The target was a MoaD/ThiS family protein from a Deltaproteobacteria bacterium.

Target sequence: MPVVTLRYFATLRESRGVESEPFTVAEGETAASVYAKLFPREHAGGLRVAFAVNRSYVPPGEVLVEGDELCFLPPLGGG

Starting minibinder sequence: QLFTREDAEDMLEMLQILANKGRGPIEIPEDASVDEIVRIARERFRDGPDRAFLVRRIAEYAAVVKAVLQ

All structures and effects reported here were computed predictions rather than measurements.

## Variant 1

M11D, L18E and F53H replaced three hydrophobic binder residues. Met11 had touched target Leu76, Leu18 target Tyr57 and Leu73, and Phe53 target Arg48 and Ala50. The parent sequence, here the starting design, was predicted to be by far the better binder. The variant could not be placed reliably, perhaps because two carboxylates now faced largely nonpolar surface.

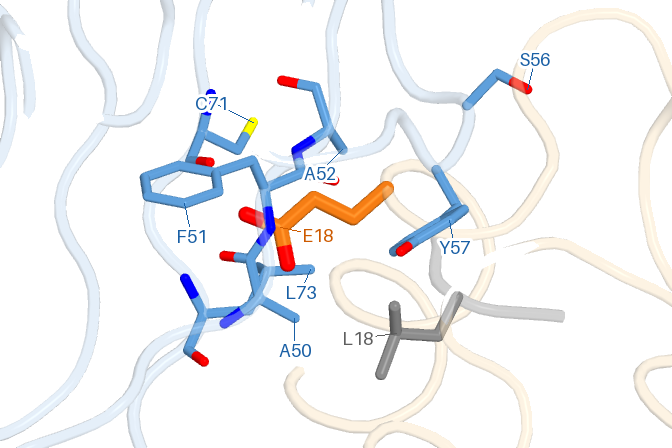
L18E laid onto the parent's pose, with the old side chain gray, the new one orange and target residues, including Tyr57 and Leu73, blue. The close-ups each come from a single predicted structure, whose polar contacts are dashed; the description keeps to bonds found in a majority of the models.

## Variant 2

M14F and I17L altered two residues resting on target Phe9, while D50Q removed a carboxylate bonded to target Arg48 and Tyr57. Modelled binding moved sharply downward. No dependable pose emerged, leaving crowding around target Phe9 and loss of the salt bridge to Arg48 as possible causes.

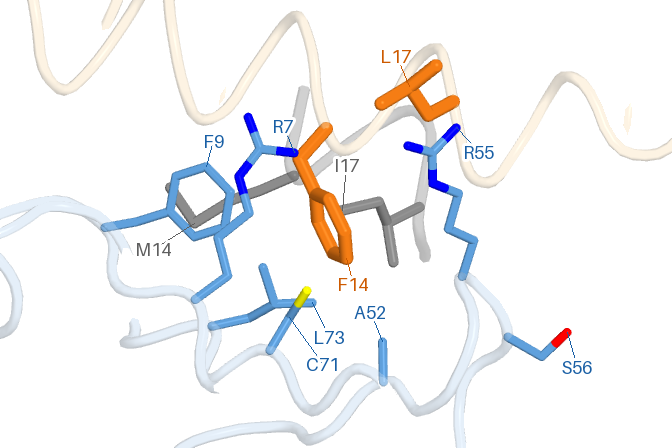
M14F and I17L with target Phe9, Arg55 and Leu73.

## Variant 3

L18I changed the leucine lying against target Tyr57 and Leu73, and N20R replaced a loop residue hydrogen-bonded to the backbone of target Arg55. The variant was predicted to bind much less strongly than the parent sequence. Its placement was uncertain, but a β-branched isoleucine or a long arginine may have fitted poorly.

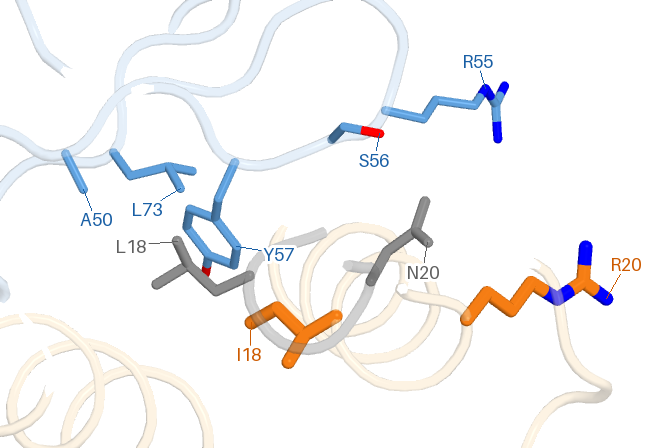
L18I and N20R with target Arg55, Tyr57 and Leu73.

## Variant 4

F3R altered a loop residue that had only grazed target Leu76, and L18F enlarged the side chain facing target Tyr57 and Leu73. With both made, the parent sequence was expected to remain much the stronger binder. No reliable complex was obtained, so a poor fit of the ring at position 18 was only a conjecture.

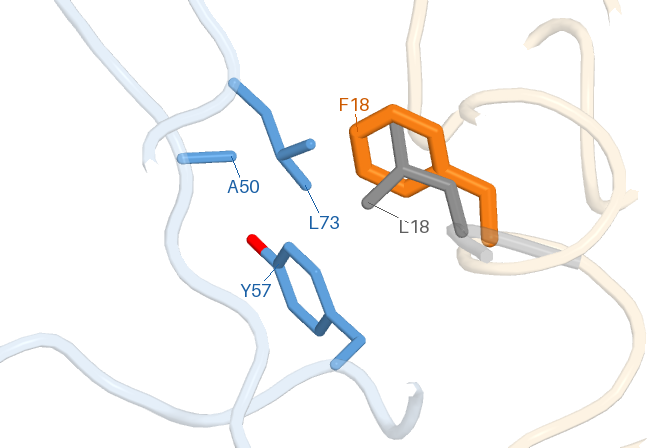
L18F with target Ala50, Tyr57 and Leu73.

## Variant 5

F53Y and E60L lay in the binder's third helix, where Phe53 had met target Arg48 and Ala50, and Glu60 target Leu76. Predicted binding fell steeply. Both new residues made only glancing contact. Binder Asp50 also lost its salt bridge to target Arg48, and binder Tyr61 its hydrogen bond to the target Leu73 backbone, suggesting a less well seated helix.

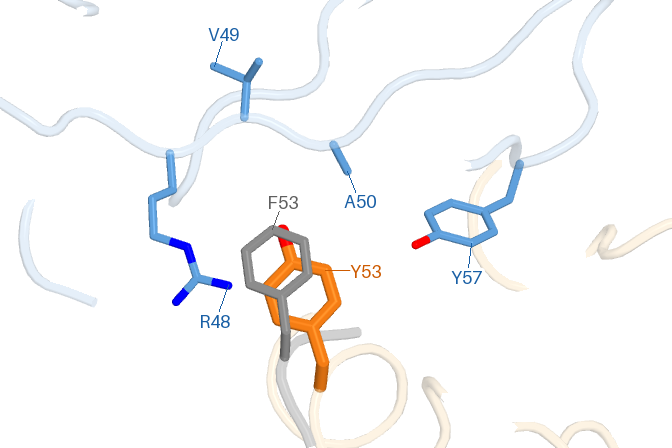
F53Y with target Arg48, Val49, Ala50 and Tyr57.

## Variant 6

L18T and F45L shrank two residues, in the first and second helices, that had both contacted target Tyr57. In the prediction, the variant bound less strongly than the parent sequence. Binder Thr18 hydrogen-bonded to target Ser56 and the Tyr57 backbone, whereas Leu45 made no lasting contact. The pose shifted, and binder Asp10 lost its bonds to target Ala10 and Arg13, losses that the new contacts apparently did not repay.

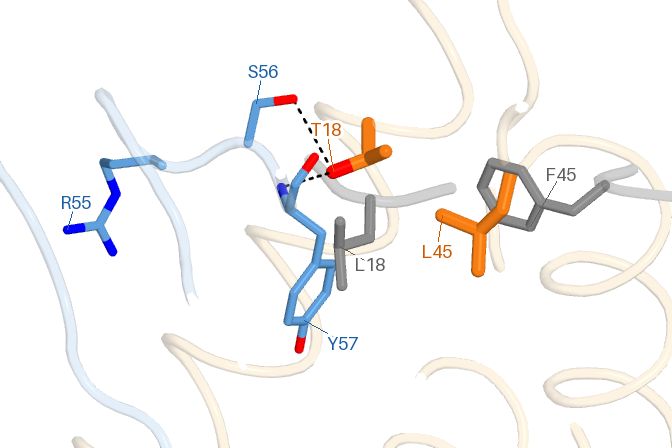
L18T and F45L with target Arg55, Ser56 and Tyr57, the old binder laid onto the new pose.

## Variant 7

A8G, in the first helix, and P25A, in the following loop, changed residues with no persistent target contact. The variant was predicted to outperform the parent sequence, and both substitutions were carried forward. Neither new residue engaged the target, and hydrogen bonds from binder Asn20 and Asp50 disappeared, so the contacts did not explain the gain.

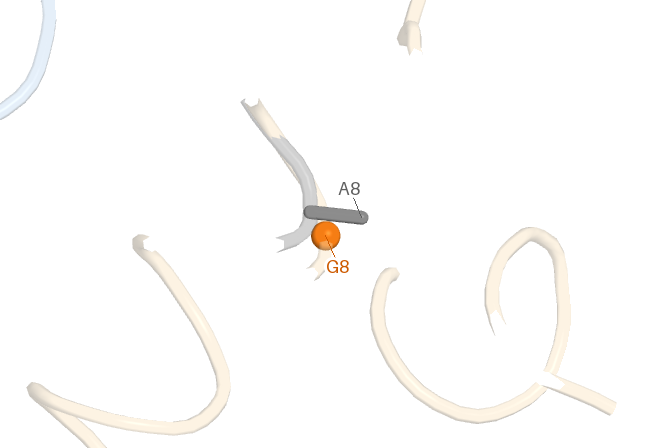
A8G, with no target residue near enough to be drawn.

## Variant 8

I26G removed a loop side chain that had no regular target contact, and E60Q neutralized the residue lying against target Leu76. Computed binding moved upward, and this variant became the parent sequence. Gln60 kept that contact, the hydrogen bonds of binder Asn20 and Asp50 returned, and binder Arg44 gained one to target Ser56. An amide may have suited the nonpolar leucine better than a charge, although a more flexible loop could also have contributed.

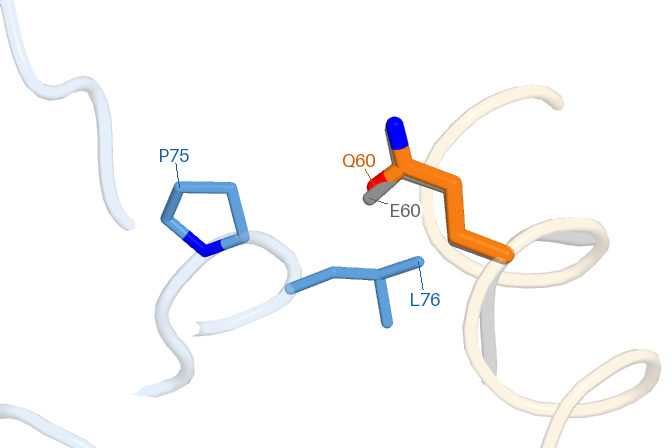
E60Q with target Pro75 and Leu76.

## Variant 9

L18M replaced the leucine spanning target Tyr57 and Leu73, and K21I a loop lysine that had brushed target Ser56. The variant was modelled as binding far less strongly than the parent sequence. Met18 retained only the Leu73 contact, Ile21 scarcely reached target Tyr57, and binder Arg44 and Asp50 lost hydrogen bonds. Leucine's shape may have mattered as well as its hydrophobicity.

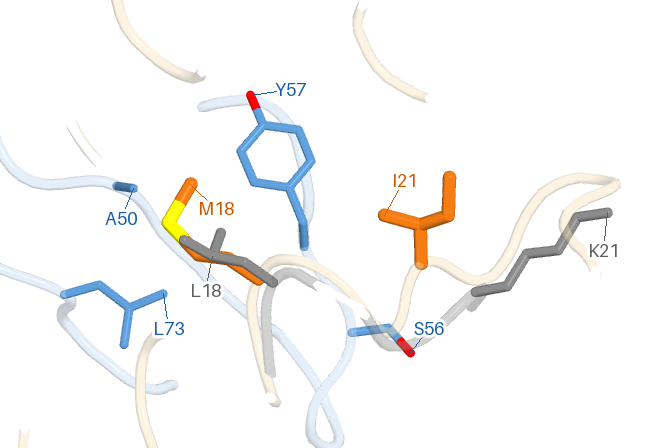
L18M and K21I with target Ser56, Tyr57 and Leu73.

## Variant 10

E6Q and E13Q neutralized two first-helix glutamates. Glu6 had formed a salt bridge with target Arg13, and Glu13 with target Arg7 and Arg55. The variant was predicted to match the parent sequence, which was retained. Gln6 lay against target Arg13, and Gln13 preserved a contact with target Phe9. The salt bridges probably added little, as is common when water competes for the charges.

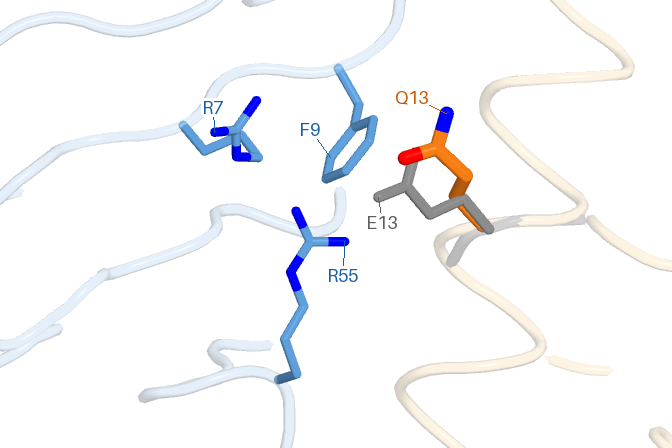
E13Q with target Arg7, Phe9 and Arg55.

## Variant 11

L54S and Y61E altered the third helix, where Leu54 had rested on target Tyr57 and Tyr61 had hydrogen-bonded to the backbone of target Leu73 and Pro74. Modelled binding dropped far below that of the parent sequence. Ser54 and Glu61 only skimmed the target. Serine was probably too small to cover the target's ring, and glutamate lacked tyrosine's reach and hydrogen-bond donor.

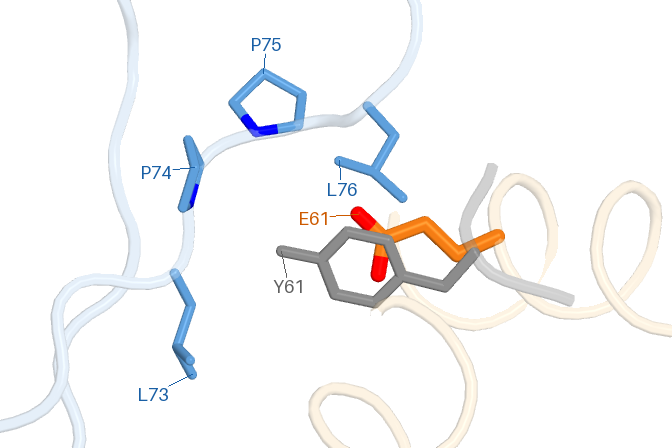
Y61E with target Leu73, Pro74, Pro75 and Leu76.

## Variant 12

M11L, L18Y and R57Q were made together. Met11 had touched target Leu76, Leu18 target Tyr57 and Leu73, and Arg57 target Pro74, Pro75 and the backbone of Arg48 and Leu73. The variant was expected to bind much more weakly than the parent sequence. Leu11 kept its partner, Tyr18 exchanged target Tyr57 for Ala50, and Gln57 retained only target Pro75. Bulk at position 18 was a plausible cause, though it was not isolated.

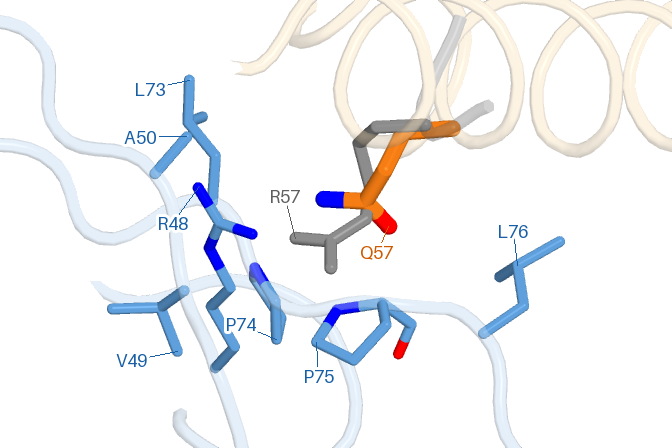
R57Q with target Arg48, Leu73, Pro74 and Pro75.

## Variant 13

E13I removed the glutamate paired with target Arg7 and Arg55, and F53I the ring covering target Arg48 and Ala50. Predicted binding moved downward. Ile13 still met target Phe9, but Ile53 hardly reached target Arg48, which also lost its salt bridge to binder Asp50. Isoleucine may have been too short to stand in for the ring.

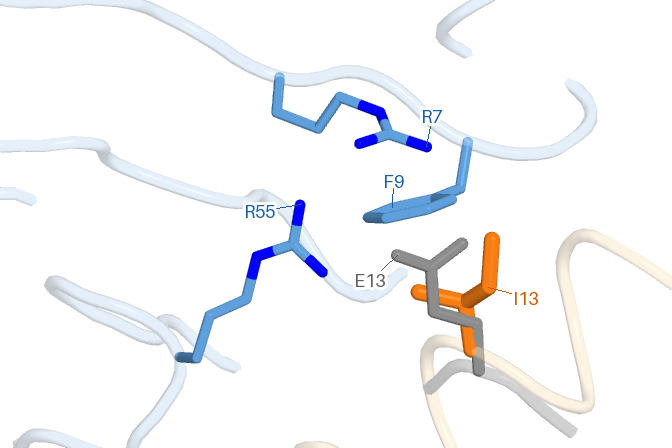
E13I with target Arg7, Phe9 and Arg55.

## Variant 14

M11Y enlarged the residue beside target Leu76, while E13I again removed the charge facing target Arg7 and Arg55. The variant was computed to bind about as strongly as the parent sequence and was not adopted. Tyr11 touched target Ala10 and Leu76 and hydrogen-bonded to the Gly77 backbone, while Ile13 stayed on target Phe9. This pointed to F53I as the liability in the preceding variant, unless Tyr11 masked a cost of E13I.

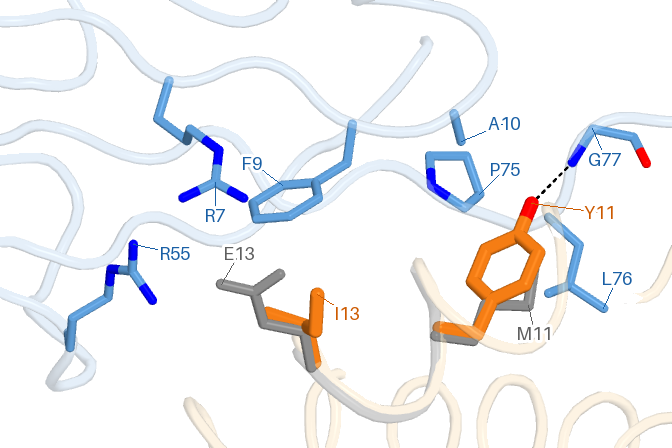
E13I and M11Y with target Phe9, Ala10, Leu76 and Gly77.

## Variant 15

R44K, Q60N and Y61R changed residues that had contacted, respectively, target Ser56, Leu76 and the backbone of Leu73 and Pro74. With these in place, the parent sequence was predicted to be the far better binder. The variant had no trustworthy pose. As in variant 11, losing binder Tyr61 may have been costly, though the other substitutions could have shared responsibility.

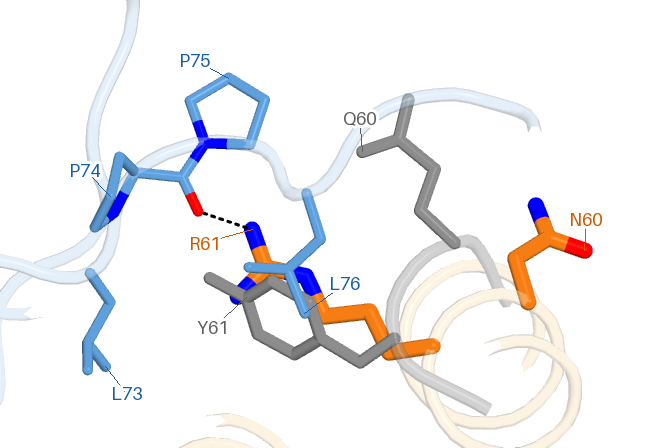
Y61R and Q60N with target Leu73, Pro74, Pro75 and Leu76.

## Variant 16

F3V and Q60E altered two residues lying against target Leu76, and E6D shortened the partner of target Arg13. Modelled binding declined relative to the parent sequence. Val3 and Asp6 made no sustained contact, and Glu60 only brushed target Pro75 and Leu76. Thinner coverage of that leucine, with a charge restored beside it, was a likely reason.

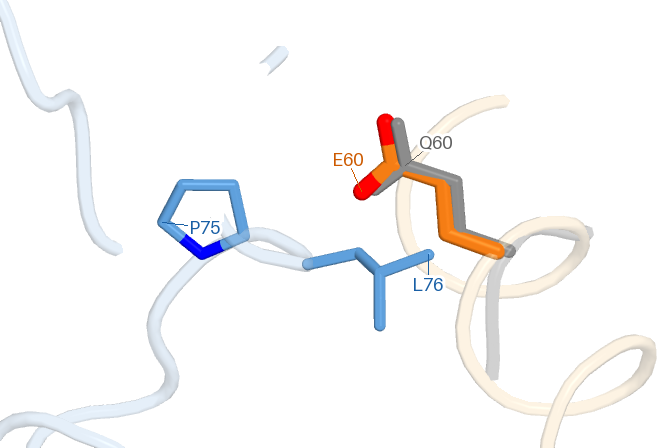
Q60E with target Pro75 and Leu76.

## Variant 17

E6R reversed the charge paired with target Arg13, G48D changed a loop glycine without stable contacts, and R57L removed the arginine bonded to the backbone of target Arg48 and Leu73. The variant was predicted to bind more strongly than the parent sequence, and all three substitutions were kept. Arg6 formed a salt bridge with target Glu19 while lying against Arg13 despite their like charges. Asp48 grazed target Tyr57, Leu57 rested on target Pro75, and binder Gln60 gained a hydrogen bond to the target Leu76 backbone. These interactions may together have outweighed the lost bonds.

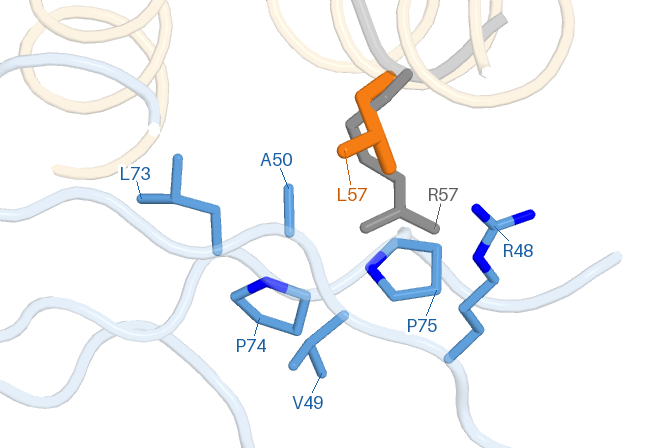
R57L with target Arg48, Leu73, Pro74 and Pro75.

## Best design and target preferences

Variant 17 was the best design, carrying E6R, A8G, P25A, I26G, G48D, R57L and E60Q. It was predicted to bind far better than the starting design, through a confidently modelled interface.

Final sequence: QLFTRRDGEDMLEMLQILANKGRGAGEIPEDASVDEIVRIARERFRDDPDRAFLVRLIAQYAAVVKAVLQ

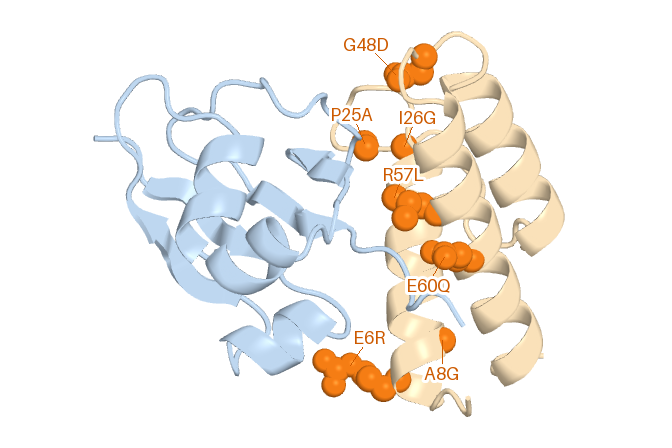
The final complex, with the target pale blue, the binder pale orange and side chains that differ from the start as orange spheres.

The predictions favored close hydrophobic coverage of target Phe9, Tyr57, Leu73 and Leu76, supplied by binder Phe3, Met11, Met14, Ile17, Leu18, Phe45 and Leu54. The most consistent preferences were for leucine at binder position 18, phenylalanine at 53 over target Arg48 and Ala50, and tyrosine at 61 to bond to the target backbone. Every variant that replaced one of these three fared worse, although none did so alone. Binder Asp10, Asn20, Arg44 and Asp50 supplied surrounding polar contacts, and glutamine was the favored residue at position 60.

Other binder positions were more permissive. Position 13 accepted glutamine or isoleucine, 11 tyrosine, 6 glutamine or arginine, and 57 leucine, each alongside other substitutions. The predictions argued against placing charges on the nonpolar patch, shrinking the residues around target Tyr57 and Leu76, or assuming that a conservative substitution at binder position 18 or 53 would be harmless.